# Mutating a nanobody against the BURP domain of RD22

The target was the BURP domain of RD22 from Arabidopsis thaliana.

Target sequence: FFLEKDLVRGKEMNVRFNAEDGYGGKTAFLPRGEAETVPFGSEKFSETLKRFSVEAGSEEAEMMKKTIEECEARKVSGEEKYCATSLESMVDFSVSKLGKYHVRAVSTEVAKKNAPMQKYKIAAAGVKKLSDDKSVVCHKQKYPFAVFYCHKAMMTTVYAVPLEGENGMRAKAVAVCHKNTSAWNPNHLAFKVLKVKPGTVPVCHFLPETHVVWFSY

Starting nanobody, numbered sequentially along the chain: QVQLVESGGGMVQPGGSLRLSCAASGFTFSDDAMSWVRRAPGKGPEWVSVINQDGSQKSYADSVEGRFTISRDNAKNTLYLQMNSLKPEDTALYYCARLVYITESHFKTYWGQGTQVTVSS

Folding the sequences together gives this model.
Amino acid sequence: FFLEKDLVRGKEMNVRFNAEDGYGGKTAFLPRGEAETVPFGSEKFSETLKRFSVEAGSEEAEMMKKTIEECEARKVSGEEKYCATSLESMVDFSVSKLGKYHVRAVSTEVAKKNAPMQKYKIAAAGVKKLSDDKSVVCHKQKYPFAVFYCHKAMMTTVYAVPLEGENGMRAKAVAVCHKNTSAWNPNHLAFKVLKVKPGTVPVCHFLPETHVVWFSY
Amino acid sequence: QVQLVESGGGMVQPGGSLRLSCAASGFTFSDDAMSWVRRAPGKGPEWVSVINQDGSQKSYADSVEGRFTISRDNAKNTLYLQMNSLKPEDTALYYCARLVYITESHFKTYWGQGTQVTVSS
């Protein structure tokens, strides 16, 4: 987490963009025809384990169960959420929640996969604002195929942030800044480590490589 | 099979030191922020300290700052709390907490069973 005021040319930050999904980042959306036939939910969990040849009680089975539980859990603070199990359903949710036909997706691009934690500097090209109203943020989940926990975020600014790392490493990072944090839990990690109060200043984070943000243009 | 197992509690005199450990299993430890929370007799939960996923960001409650140090060893799946200059007010059941961020705006907390720390003469 970082403050929006720190998104300035030449600023140095220590960042890791790799998100661990328990499958080494190799999971893909199911083919369109197959996605319609694969059940997703707690009711069909045993059937799903059998289909993917996953042993009940295994560590993999527990990760899958947790993903389903998060997707089925009640939304927090009236947030609109959806777990997309196909690319088409992710697009449909994003169009619906953004209220616009023209939507764009961006994700963080790093020159080398699995780049380690390192120091990056915001490049001379500077930060570019892509959106400053609402977005749909999709978080990749731990599952045998691509499942994304998508939620609508209001009062968000999306930035493209060119970064120069160590040994010629480069990244085109996506930053999401939340302008209104007044409803966030006061014990949130961001407030503790940034030493700020809810609703006082924008709070930002970089999007991991496997996550996606949607916005209208 | 997600487990958080605290250890290292016990009785100590004022001014003494203890090191708490929390052994984590059944999840990718380096993916999650971790916290220490304590519950004194007759009181609600009190946040003590937090550490982010790689240990680069840490924070402490005012009541323990300068005396307690949070750390993590991601290779050993272990969270630590070094407690120095202990006071009777530090007497509590200390919980290891796993912080799972569902979105940027909310998180879920998963608790261990706790380890008792008692500071008395």

All structures and binding effects described here were computed, not measured.

## The base of CDR3 and the end of CDR2

The first mutant carried R98Y, at the base of the nanobody's CDR3, where the arginine lay near another positive charge, target K66. The substitution was predicted to reduce affinity. The tyrosine found no lasting partner, although binder A33 picked up a contact with target L189. The target's helical surface around K66 is rich in glutamates, so arginine may have suited it better than its nearest neighbour suggested. The starting design remained the template, the best design so far and the basis for the next mutant.

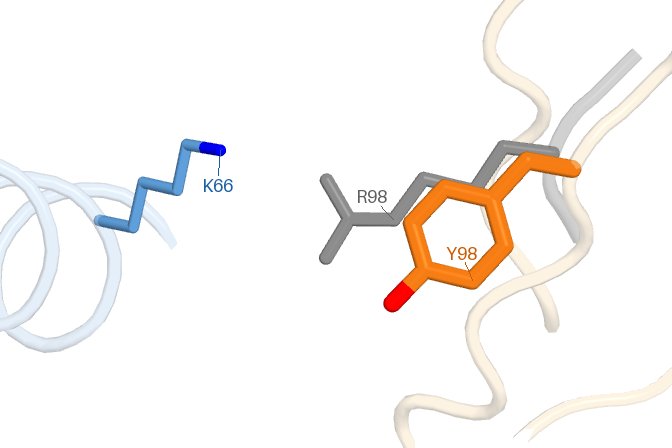
R98Y beside target K66, with the old side chain in gray, the new one in orange and target residues in blue. Here and below, any dashes link polar atoms that lie close in one sampled model; the text goes by what most predictions agree on, which may be fewer bonds.

S59D changed a CDR2 serine that rested against target K192 and hydrogen-bonded to both its backbone and target K195. With this mutation, predicted binding went down. The aspartate stayed against K192 and formed a salt bridge with K195, but lost the backbone bond. A serine hydroxyl can donate a hydrogen bond where a carboxylate cannot, and that bond was probably worth more than the new charge pair.

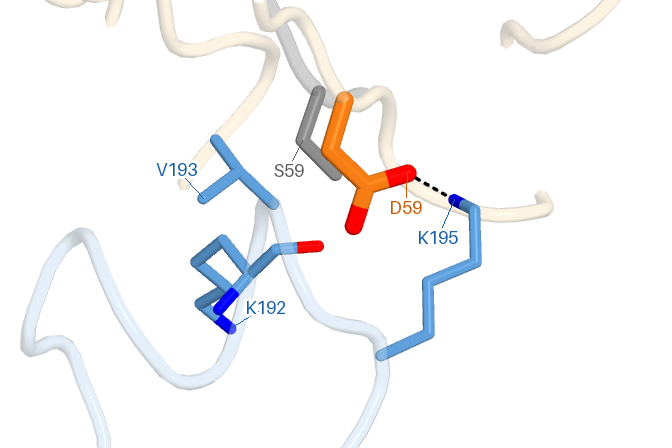
S59D with target K192, V193 and K195.

## The CDR2 and CDR3 loops

N52S+T103Y altered a CDR2 asparagine that grazed target L189 and a CDR3 threonine that lay against target Y149 and H151. Bearing both mutations, the nanobody was predicted to bind less strongly. S52 remained at the margin of L189, while Y103 kept Y149, left H151 and reached target V76 and E79, hydrogen-bonding to the backbone of V76 and to E79. Contacts shifted elsewhere too, with binder V50 and S59 no longer packing against target K192. The larger ring may have displaced the nanobody, but neither mutation can be blamed alone.

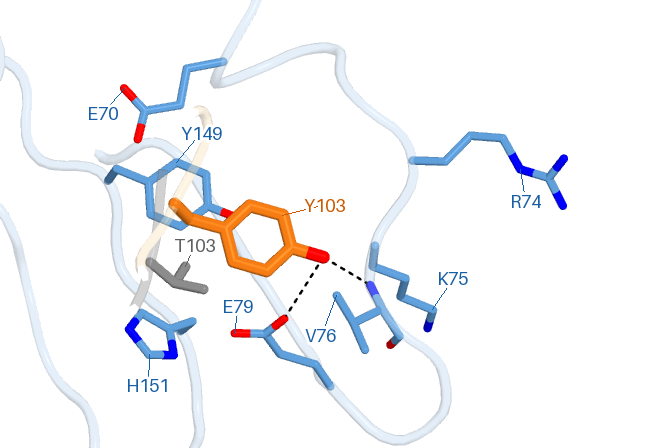
T103Y among target residues including V76, E79, Y149 and H151.

Q53W replaced a CDR2 glutamine that only brushed target L189. The computed verdict was that the change stabilized binding. The tryptophan settled against target F1 and L189, leaving the other contacts intact. Covering these hydrophobic side chains may have helped, as may simply removing a polar amide from beside them. This mutant became the template.

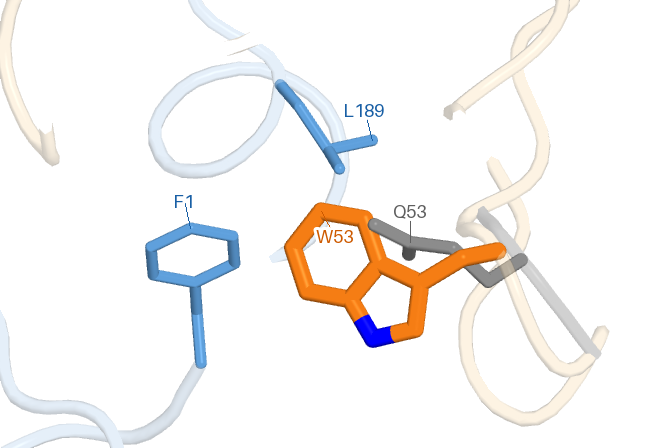
Q53W with target F1 and L189.

Further along CDR2, K58T shortened a lysine that had only a glancing contact with target V193. The substitution was neutral for predicted affinity and was not kept. The threonine was just as peripheral, which probably explains the tolerance. Elsewhere, binder T103 and E104 gained contacts with target H139, and binder K108 lost its salt bridge to target E70.

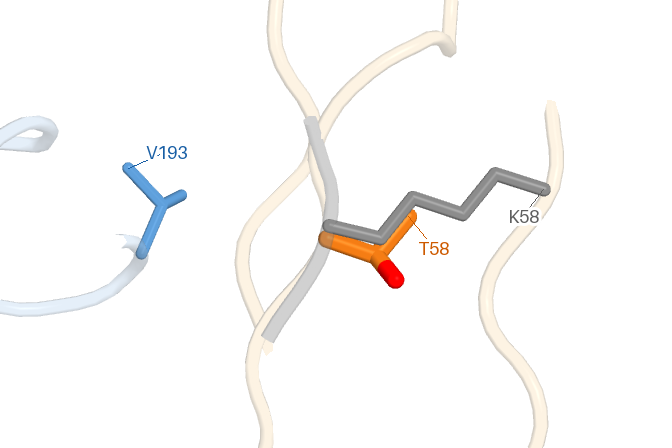
K58T beside target V193.

E104D trimmed a CDR3 glutamate lodged among target histidines. It hydrogen-bonded to H151 and H205, lay against H178 and H205, and bonded to H188 through its own backbone. With aspartate there, predicted binding stayed about level, and the template was unchanged. D104 hydrogen-bonded to H178 in place of H151 and retained the other links. The cluster seemed to offer enough partners to accommodate a carboxylate at either reach.

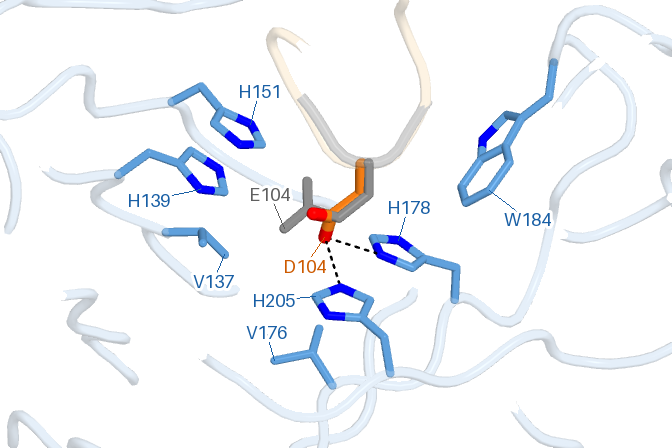
E104D among target residues including H139, H151, H178, W184 and H205.

W53Q+S105P restored glutamine in place of the tryptophan covering target F1 and L189, and changed a CDR3 serine that leaned on target W184. Carrying this pair, the nanobody was expected to bind more weakly. Q53 scarcely reached L189, P105 lay against target V76 and E79 instead of W184, and binder T103 and E104 both lost target H151. The reversion undid an earlier gain and could account for the decline by itself. Proline may also have redirected CDR3, but its effect was not isolated.

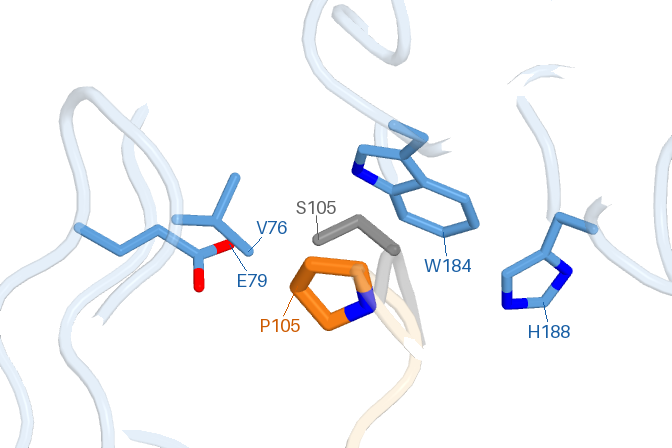
S105P with target V76, E79, W184 and H188.

I102R put a charge where a CDR3 isoleucine packed against target E70 and Y149. The substitution left computed affinity essentially unchanged and was not carried forward. The arginine kept both contacts, adding a salt bridge to E70 and a hydrogen bond to target Q141. Binder K108, however, lost its own bridge to E70, so one charge pair may merely have replaced another.

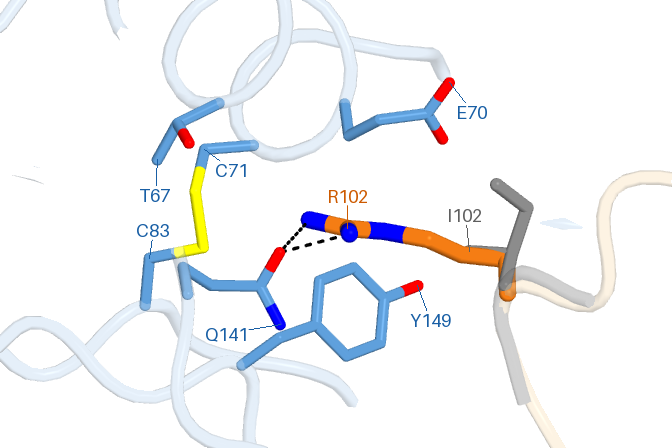
I102R among target residues including E70, Q141 and Y149.

S59W returned to the CDR2 serine, which in this template bonded to the backbone of target K192 and nestled against K192 and V193. With tryptophan there, predicted binding fell sharply. The ring still touched K192, but the backbone bond and the V193 contact were gone. Aspartate had forfeited the same bond, which suggested that this site favored a small hydroxyl close to the target's main chain.

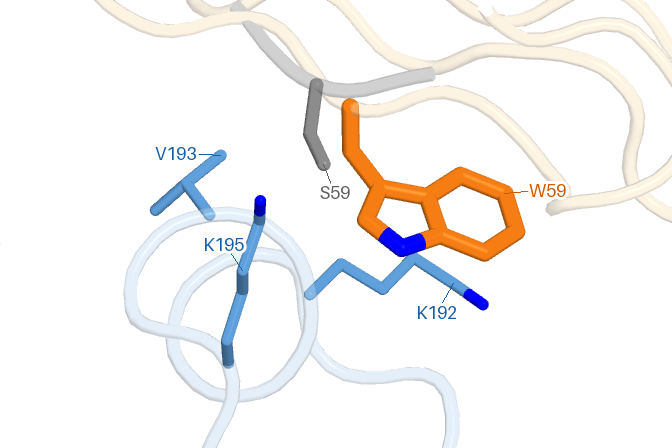
S59W with target K192, V193 and K195.

W53V exchanged the ring lying on target F1 and L189 for a small, branched side chain. In the prediction, the change was neutral for binding, and W53 stayed in the template. Valine made no persistent contact, while neighbouring binder D54 left target M117 and formed a salt bridge with target R16. That bridge may have compensated, or a nonpolar residue may simply have suited the position better than glutamine. Either way, the ring's packing did not appear essential.

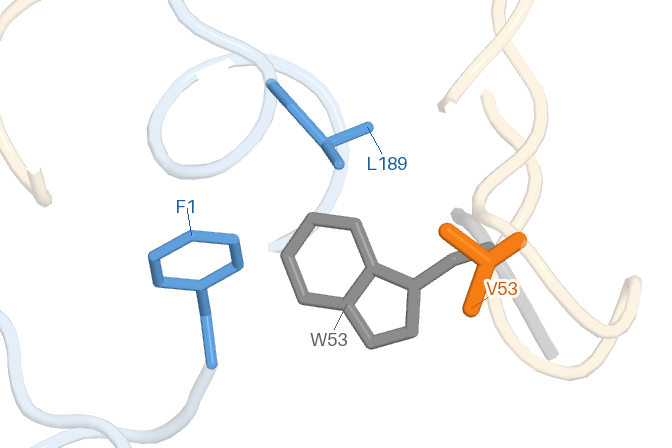
W53V with target F1 and L189.

## Around target N185 and L189

H106N changed a CDR3 histidine that only skimmed target V76. With asparagine in its place, the nanobody was predicted to bind more strongly. N106 hydrogen-bonded to target N185, and the backbone of binder S105 paired with the backbone of that same residue. Binder E104 added bonds to target H139 and H178, while binder I102 left target E70 and Y149, and binder T103 left target H151. CDR3 appeared to have reseated itself, profitably trading packing for hydrogen bonds. H106N joined Q53W in the template.

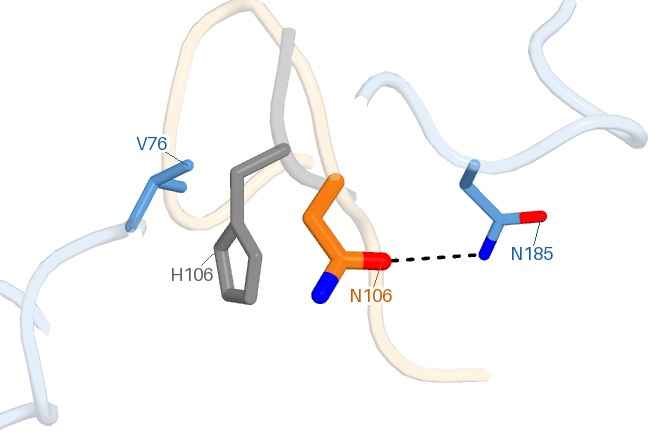
H106N with target V76 and N185.

A33P+K58T combined a mutation in CDR1, where the alanine lay at the fringe of target L189, with the earlier replacement of the lysine that grazed target V193. The pair was computed to stabilize binding. P33 packed against L189, whereas T58 stayed peripheral. Proline was the likelier contributor, since its ring adds nonpolar surface and restricts the backbone, and K58T alone had been neutral. That comparison came from an earlier template, though, and A33P was never tried alone. Both mutations entered the template.

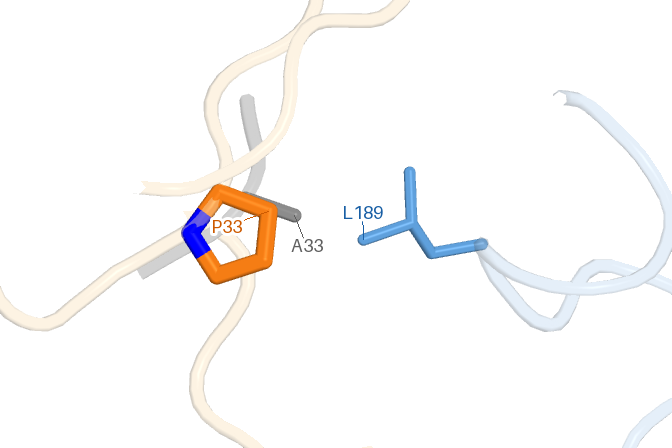
A33P beside target L189.

## CDR3 beside target E70 and A73

T103H replaced a threonine that by now made only slight contact with target E70 and A73. The substitution had no clear effect on predicted affinity and was not retained. The histidine hydrogen-bonded to the backbone of target R74, while binder E104 lost its bond to target H151. Binder W53 also moved from target F1 and L189 to R16 and N18. These gains and losses may have roughly cancelled.

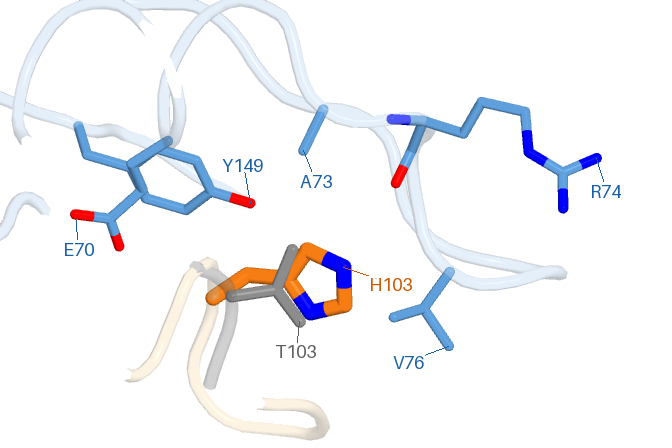
T103H with target E70, A73, R74, V76 and Y149.

I102R was then made in the current template, where the isoleucine rested on target A73. This time, predicted binding dropped steeply. The arginine again formed a salt bridge with target E70, but now lay near the positive charge of target K81. Farther away, binder Q1, V2 and D32 lost their respective contacts with target G57, E62 and K66, although other contacts formed in CDR1 and CDR2. With CDR3 reseated, the long, charged side chain apparently could no longer fit without disturbing the rest of the interface.

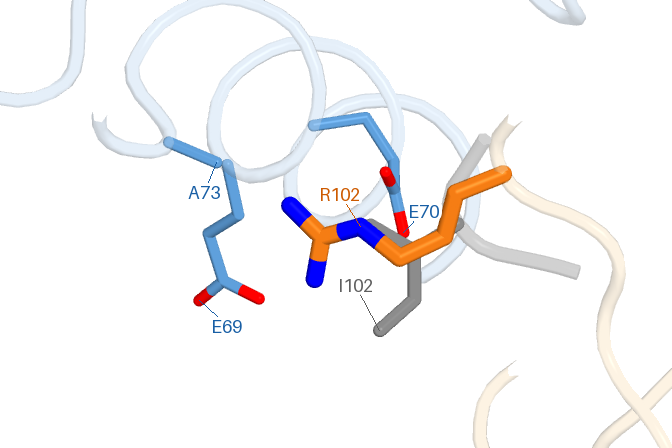
I102R with target E69, E70 and A73.

I102R+T103H changed both the isoleucine on target A73 and the threonine at the edge of target E70 and A73. Bearing the pair, the nanobody was modelled as binding less strongly than the template. R102 hydrogen-bonded to the backbones of target E69 and E70 but remained near target K81, and H103 lay against target V76 and Y149. Binder Q1 lost target G57, and binder W53 lost target L189. The decline was milder than with I102R alone, so the histidine may have helped accommodate the arginine without relieving the charge repulsion.

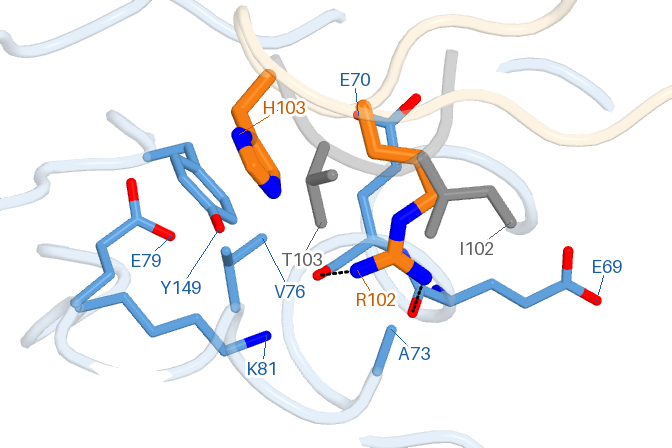
I102R+T103H among target residues including E69, E70, A73, V76, K81 and Y149.

## The interface as a whole

The best design carried A33P+Q53W+K58T+H106N. It was predicted to bind far better than the starting nanobody, and its interface was modelled with confidence.

Final sequence: QVQLVESGGGMVQPGGSLRLSCAASGFTFSDDPMSWVRRAPGKGPEWVSVINWDGSQTSYADSVEGRFTISRDNAKNTLYLQMNSLKPEDTALYYCARLVYITESNFKTYWGQGTQVTVSS

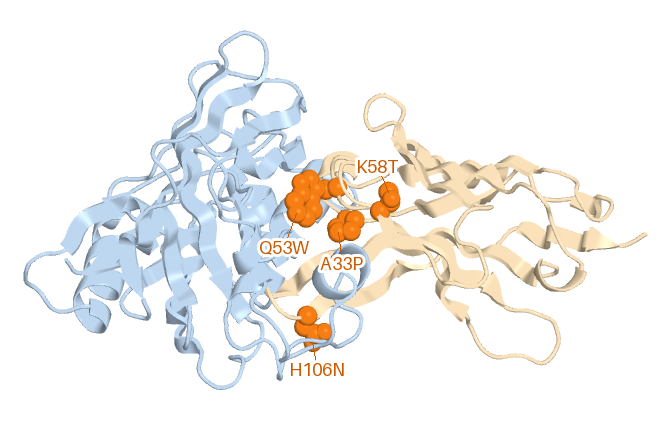
The final complex, with the target in pale blue, the nanobody in pale orange and side chains that differ from the start as orange spheres.

The predictions favored a binder that covered target L189 with largely nonpolar side chains, here P33, V50, W53 and Y101. At binder position 53, tryptophan did better than glutamine, and valine served about as well as tryptophan. Nearby, target K192 was best met by serine at binder position 59, hydrogen-bonded to its backbone.

In CDR3, the predictions favored asparagine at 106, which bonded to target N185 alongside the backbone of binder S105. A carboxylate at 104 engaged the target's histidine cluster, with glutamate and aspartate performing alike, and isoleucine at 102 suited target A73. Complementary charges completed the modelled interface, pairing binder D31, D32, E65 and R98 with target K142, K66, K195 and E62, respectively.

The predictions argued against tyrosine at binder position 98, acidic or bulky residues at 59, and arginine at 102 once CDR3 had settled against N185. Tyrosine at 103 and proline at 105 were suspect, though each was tried only in a double mutant. A new salt bridge was no guarantee of better predicted binding, and a mutation tolerated in one template could be costly in another.